Side-chain replacements in a minibinder against nuclear receptor 2C2-associated protein

The target, nuclear receptor 2C2-associated protein: MASPVDLSGSLKNKVSRIRVSSVLNKDVKQFGKQHLLDGDEETCWNSDQGSNQWVILDFSEDVQVSEIWIQFQGGFVGKVCSLEKQDSSLNTFVNVYTFYPSDSGQTQIFKLPEPVKMSTLKITFEQSTDLFGRITVYNLDIIGRSS

The starting minibinder, 67 residues long: QSNKNLTPEEKELVRLYKLQKKRLEKLKPAILKALKARGSSEEEMAAFKKGWLEVYNKVARQLKEVQ

The two are predicted to dock like this:
Amino acid sequence: MASPVDLSGSLKNKVSRIRVSSVLNKDVKQFGKQHLLDGDEETCWNSDQGSNQWVILDFSEDVQVSEIWIQFQGGFVGKVCSLEKQDSSLNTFVNVYTFYPSDSGQTQIFKLPEPVKMSTLKITFEQSTDLFGRITVYNLDIIGRSS
Amino acid sequence: QSNKNLTPEEKELVRLYKLQKKRLEKLKPAILKALKARGSSEEEMAAFKKGWLEVYNKVARQLKEVQ
């Protein structure tokens, strides 16, 4: 029985719950939240219309987050993103980082200035390159380690 | 000299751009359906189609440039 807990790398296996602000046409099979982390390049989460779309990841344990890796569909990119944390003892989100993806379908990597401890992570896409506010994400990965 | 002998990085870019084109083709009818269902105006529908086409053409150009 191996213990994975002290290695820096993907935290996908530490995510216990995914929540999203909306799903295009409420079509959870085609565009639902499960596609954020499923590793299938042909699937995506696609938000519905509206500004300030978001995703929330709950971790099964406290983690230290170092990087956000995200692949959008060009044209449906969050131009201004707010990263917020919630630790296990609090019920509020606190902004810890703001980042600015380019309008590109390539994987983009955002390194935090310092690792941040959290039990829940929220990313808000405050602006979209889509006129109607939609966000399309093929892959989201959180890089860090267990606390 | 021809660029047909692509590096591993260039082969991955080709794969990525082809995938992006395929996804854009699937997204267009799904988004148009959503806009129609909400009673969006012809102006809003046209604005979406224009933006979609600009993104699609950008990806197609990027694919051509690598190949």

The site consisted mostly of loops. It combined aromatic target residues (F31, F76, F132, Y138) with charged ones (E41, E42, D48, R134) and a glycine pair, G74 and G75. The binder met it mainly with helix 1, supported by helix 2.

Every structure and effect on binding described here was computed, not measured. Each step made replacements in the best design so far, called the parent, and was compared with it.

Step 1. R23D+I31E put two acids into helix 1. R23 had hydrogen-bonded to the target's E42 backbone and rested on Y138, while I31 lay against the target's L24, F76 and R134. Predicted binding was weaker. D23 hydrogen-bonded to Y138 and E31 formed a salt bridge with R134, but their contacts with E42 and F76 were gone. Burying charges may have cost more than the new bonds repaid, though neither replacement was tested alone.

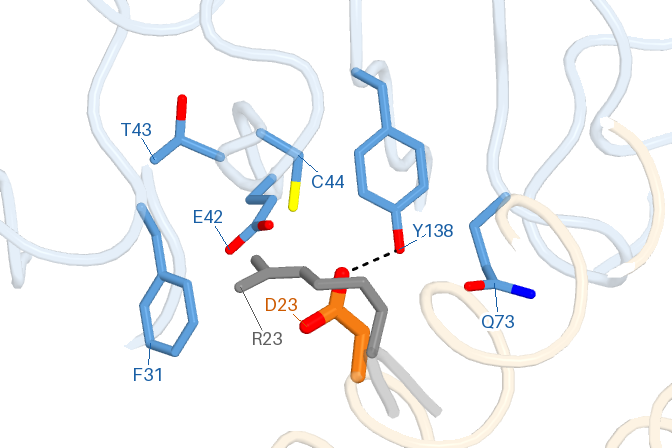
R23D near target E42 and Y138, with the old side chain gray, the new one orange and target residues blue. In every panel, a dashed line is a polar contact in that particular model; some don't hold up in repeat predictions, and the text doesn't count them.

Step 2. L19F enlarged a helix 1 leucine that sat against the target's E41 and E42. The replacement was predicted to be tolerated, and the parent stayed. F19 kept both neighbours and reached Y138, while the binder's L27 lost touch with target F76, so gains and losses may have cancelled.

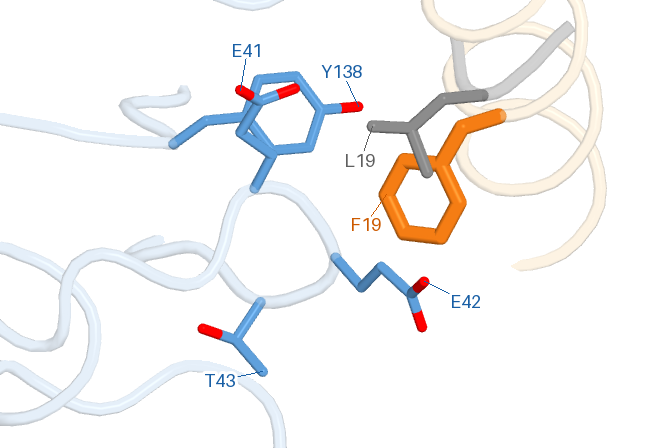
L19F with target E41, E42 and Y138.

Step 3. A47G removed a helix 2 methyl group that only grazed the target's L131. Predicted binding hardly moved, and the alanine stayed. G47 had no lasting contact, which suggested that the methyl had contributed little.

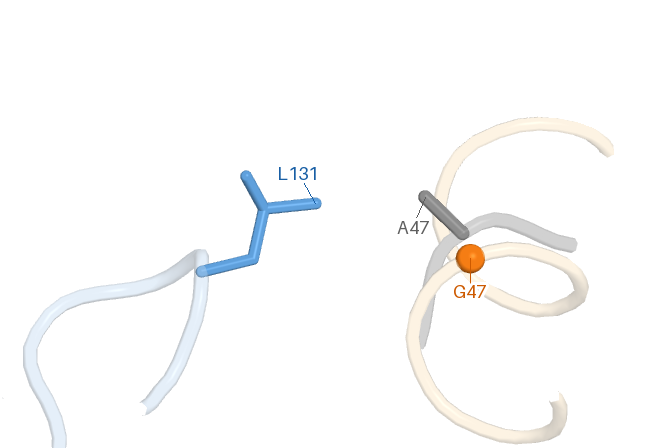
A47G beside target L131.

Step 4. R15A shortened a helix 1 arginine that formed a salt bridge with the target's E41. The modelled interface was about as good as before, and the parent was retained. A15 made no regular contact, so the bridge appeared dispensable, perhaps because water competes well for such charges.

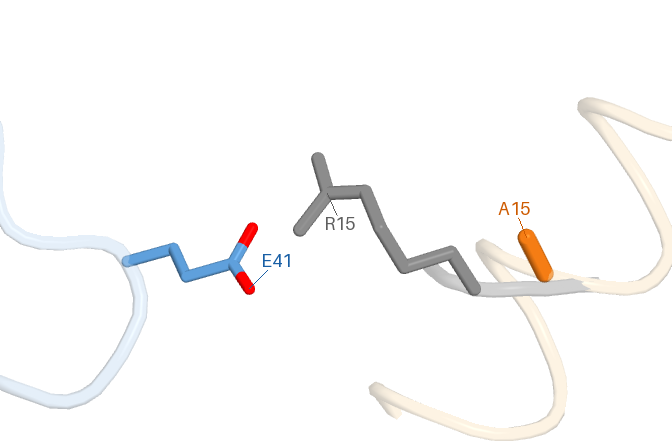
R15A beside target E41.

Step 5. L19K+K58G changed the leucine lying on the target's E41 and E42, along with a helix 2 lysine that brushed target D103. The pair was predicted to be damaging. The binder could not be placed with confidence, so no contacts explained the result. Lost hydrophobic surface at 19 or a helix loosened by glycine could each have contributed.

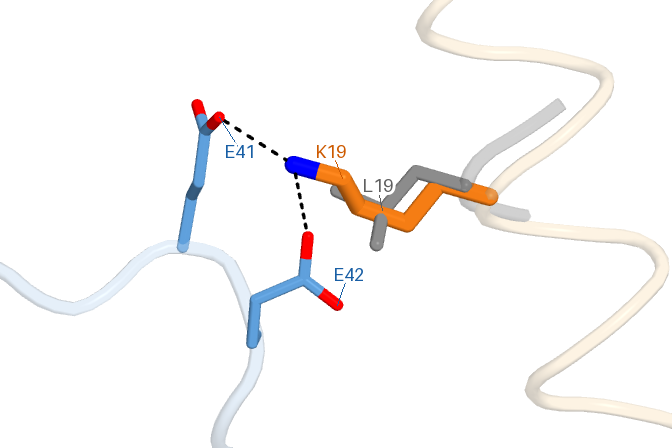
L19K with target E41 and E42.

Step 6. K26R exchanged one positive side chain for another in helix 1, where the lysine had scarcely reached the target's E42. There was no clear predicted gain or loss, and the replacement was not kept. R26 formed a salt bridge with E42 and a hydrogen bond to its backbone, but these apparently added little.

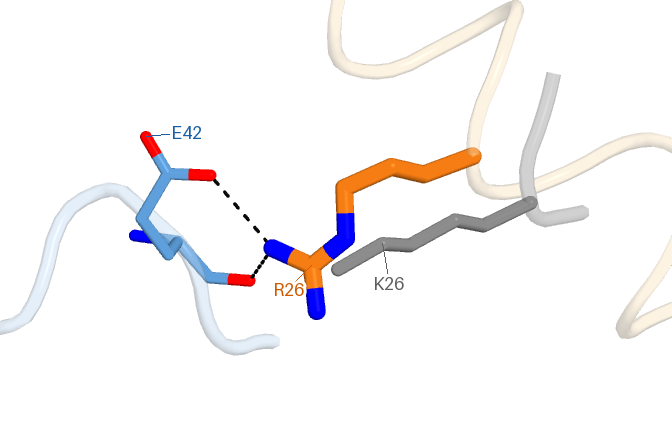
K26R beside target E42.

Step 7. K4R+S40N altered two binder loop residues, neither in regular contact with the target. Predicted binding stayed level, leaving the parent in place. R4 remained uninvolved and N40 only skimmed the target's Q49 and F132, probably too lightly to matter.

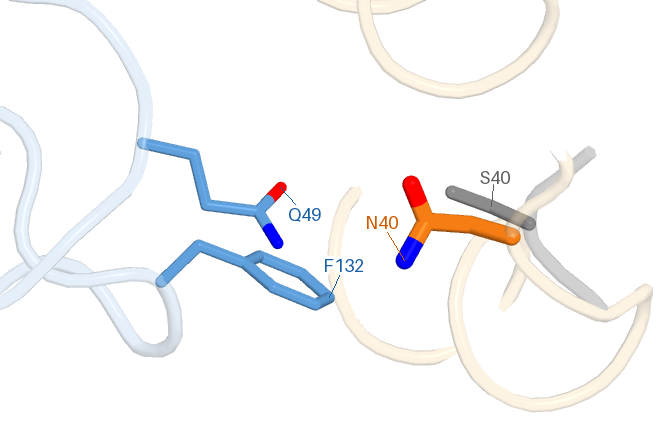
S40N with target Q49 and F132.

Step 8. L27K+K58M replaced a helix 1 leucine nestled against the target's F31 and F76, together with the lysine near target D103. The modelled interface deteriorated sharply. No reliable bound arrangement emerged. A charge forced between aromatic rings was a plausible cause, although the effect of K58M could not be separated.

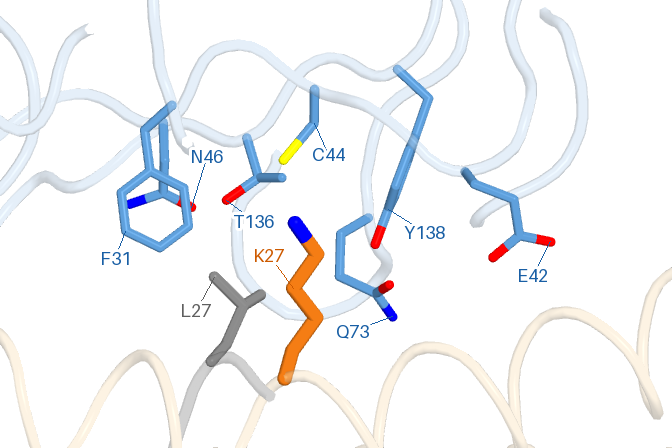
L27K among target residues including F31, N46 and Y138.

Step 9. R23V put a small, branched hydrophobic residue in place of the arginine that contacted the target's E42 backbone and Y138. Predicted binding was much stronger, and this design became the parent. V23 gave up the hydrogen bond but stayed on Y138. Elsewhere, binder L13 met target Q106, Q20 met Y138, and L35 met F132. A compact, uncharged side chain probably let the whole helix settle better. The aspartate of step 1 was also small, but it was charged and came with a second replacement.

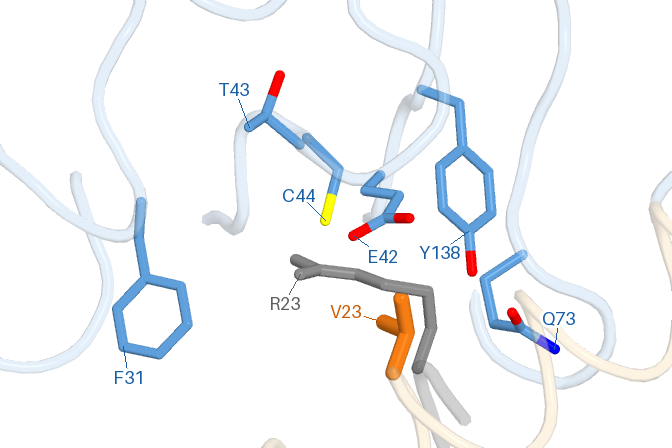
R23V with target F31, E42, Q73 and Y138.

Step 10. G51H added a side chain to helix 2 where glycine had made no stable contact. The modelled interface improved, and H51 was carried forward with V23. The histidine hydrogen-bonded to the backbone of the target's G75 and lay against G75, F76 and D130. Filling this space seemed to outweigh the loss of binder L35's contact with F132 and of a bond from binder K58 to the D103 backbone. Replacing glycine may also have steadied the helix.

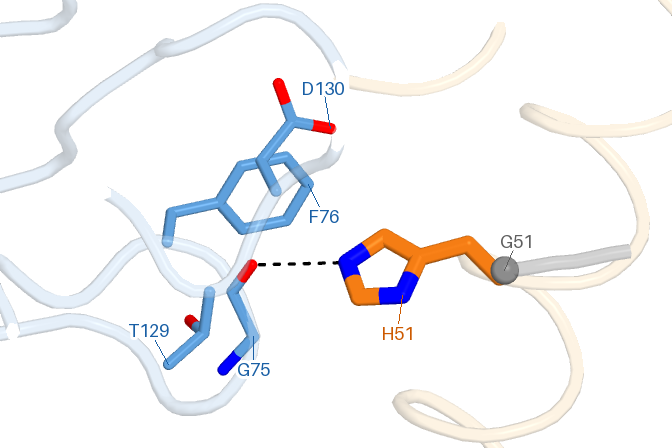
G51H with target G75, F76, T129 and D130.

Step 11. S40N was now made alone, at a loop serine that still had no consistent partner on the target. It was predicted to be tolerated but was not adopted. As in step 7, N40 merely brushed the target's Q49 and F132, consistent with a peripheral position.

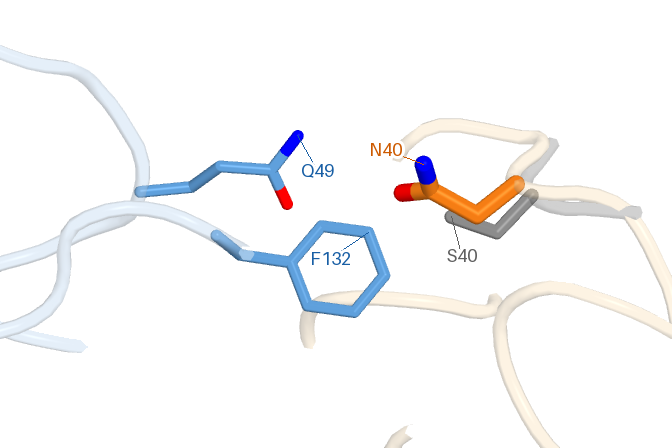
S40N near target Q49 and F132.

Step 12. K58R replaced the helix 2 lysine that lightly touched the target's D103. Predicted binding was essentially unchanged, so the lysine remained. R58 made a salt bridge with D103, another charge pair that seemed to be worth little.

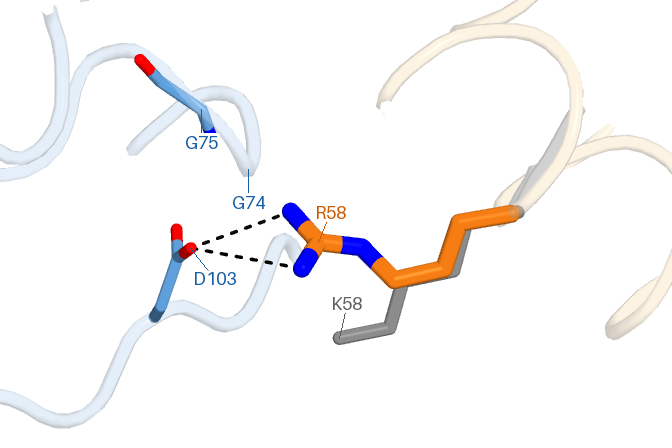
K58R with target G74, G75 and D103.

Step 13. F48Q swapped a helix 2 ring, in marginal contact with the target's F76, F132 and R134, for an amide. The modelled interface neither improved nor deteriorated appreciably, and the parent stood. Q48 hydrogen-bonded to target D130 and R134 and leaned on F132, so polar contacts may have compensated for the ring.

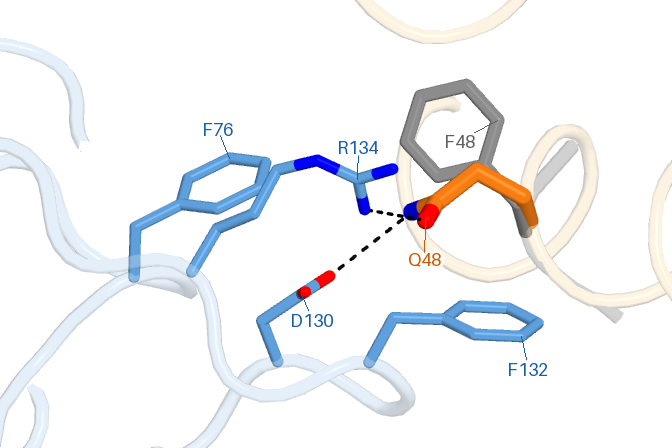
F48Q with target F76, D130, F132 and R134.

Step 14. L16A trimmed a helix 1 leucine that, in this parent, only grazed the target's Q71, G105 and Q106. The predicted effect was neutral, and the leucine was kept. A16 had no persistent contact, suggesting that those light touches had supplied little.

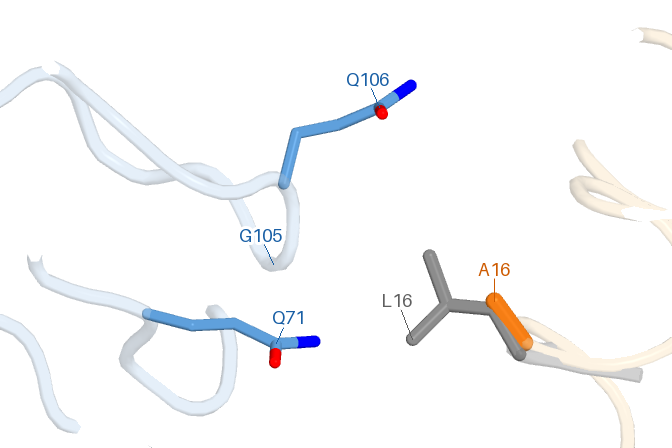
L16A with target Q71, G105 and Q106.

Step 15. L13A+F48P changed both helices. L13 had rested on the target's Q106, and F48 sat loosely by F76, F132 and R134. The result was a predicted loss. A13 no longer reached Q106, and P48 lay on F132. Contacts shifted elsewhere too: binder L27 moved from target F31 to F76, and binder I31 and E44 lost target L24 and F132, respectively. Proline may have distorted helix 2, but the shortened L13 could have shared the blame.

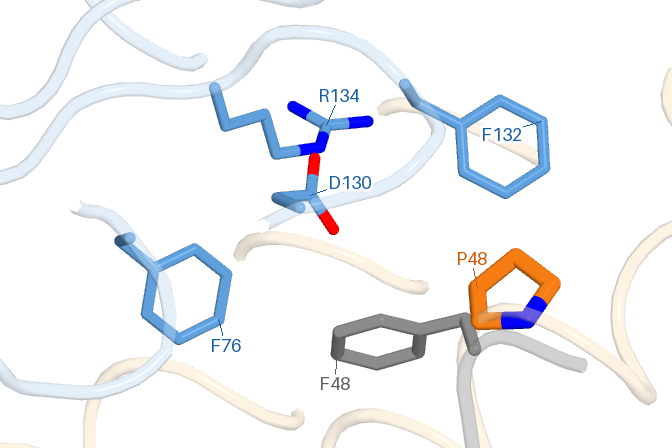
F48P with target F76, D130, F132 and R134.

Step 16. Q20E+L35M made two replacements in helix 1. Q20 had touched the target's Q73 and Y138 and hydrogen-bonded to the G105 backbone, while L35 hardly reached Q49 and R134. The pair was predicted to be advantageous and was kept. E20 hydrogen-bonded to target Q73 and the G74 backbone, and M35 settled on F132. The binder's L16, L19 and L24 gained contacts with target G105, Y138 and F76, respectively, although L27 lost F31. Better-placed hydrogen bonds, a flexible methionine fitting an aromatic face, or both could have accounted for the gain.

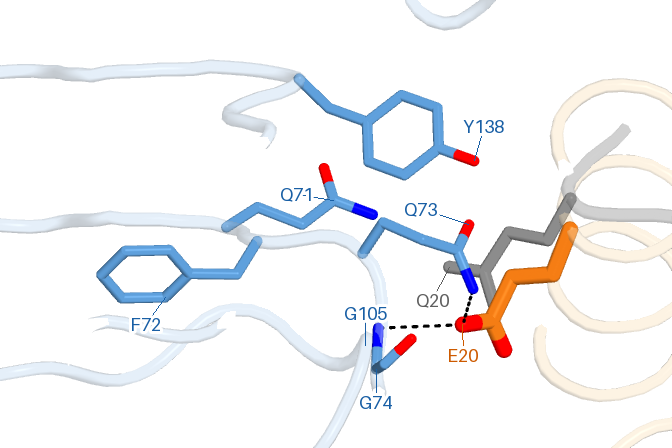
Q20E with target Q73, G74, G105 and Y138.

The best design overall carried Q20E+R23V+L35M+G51H. Its predicted binding was far stronger than that of the start, and its interface was modelled with confidence.

Its sequence: QSNKNLTPEEKELVRLYKLEKKVLEKLKPAILKAMKARGSSEEEMAAFKKHWLEVYNKVARQLKEVQ

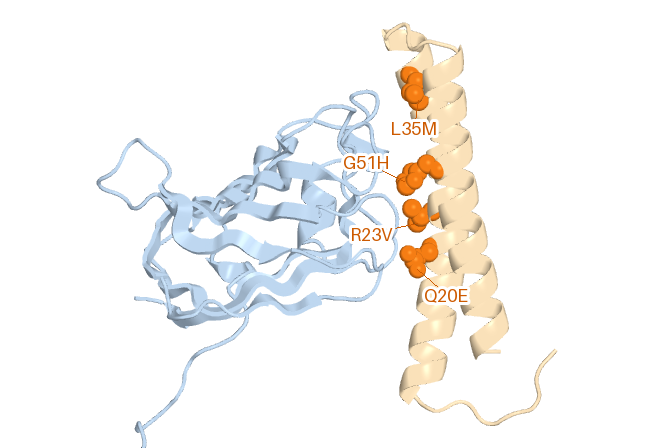
The final complex, with the target pale blue, the binder pale orange and side chains that differ from the start as orange spheres.

For this target, the predictions favored a hydrophobic helix face laid across the aromatic residues. The clearest preference was for a compact nonpolar side chain, valine, at binder position 23 against target Y138. Binder L19 also rested on Y138, and binder L24 and I31 covered target F76. On helix 2, histidine was preferred to glycine at 51, where it could both pack and bond to the target's G75 backbone. Glutamate at 20, facing target Q73 and G74, and methionine at 35, on F132, were favored as a pair.

Salt bridges removed or added at binder positions 15, 26 and 58 made little predicted difference, and positions 16, 40 and 47 tolerated the replacements tried. The predictions argued against designs with new charges on the hydrophobic face, at 19, 23, 27 or 31, or with proline at 48 or glycine at 58. Each of those cautions came from a paired replacement, so the individual culprits remained uncertain.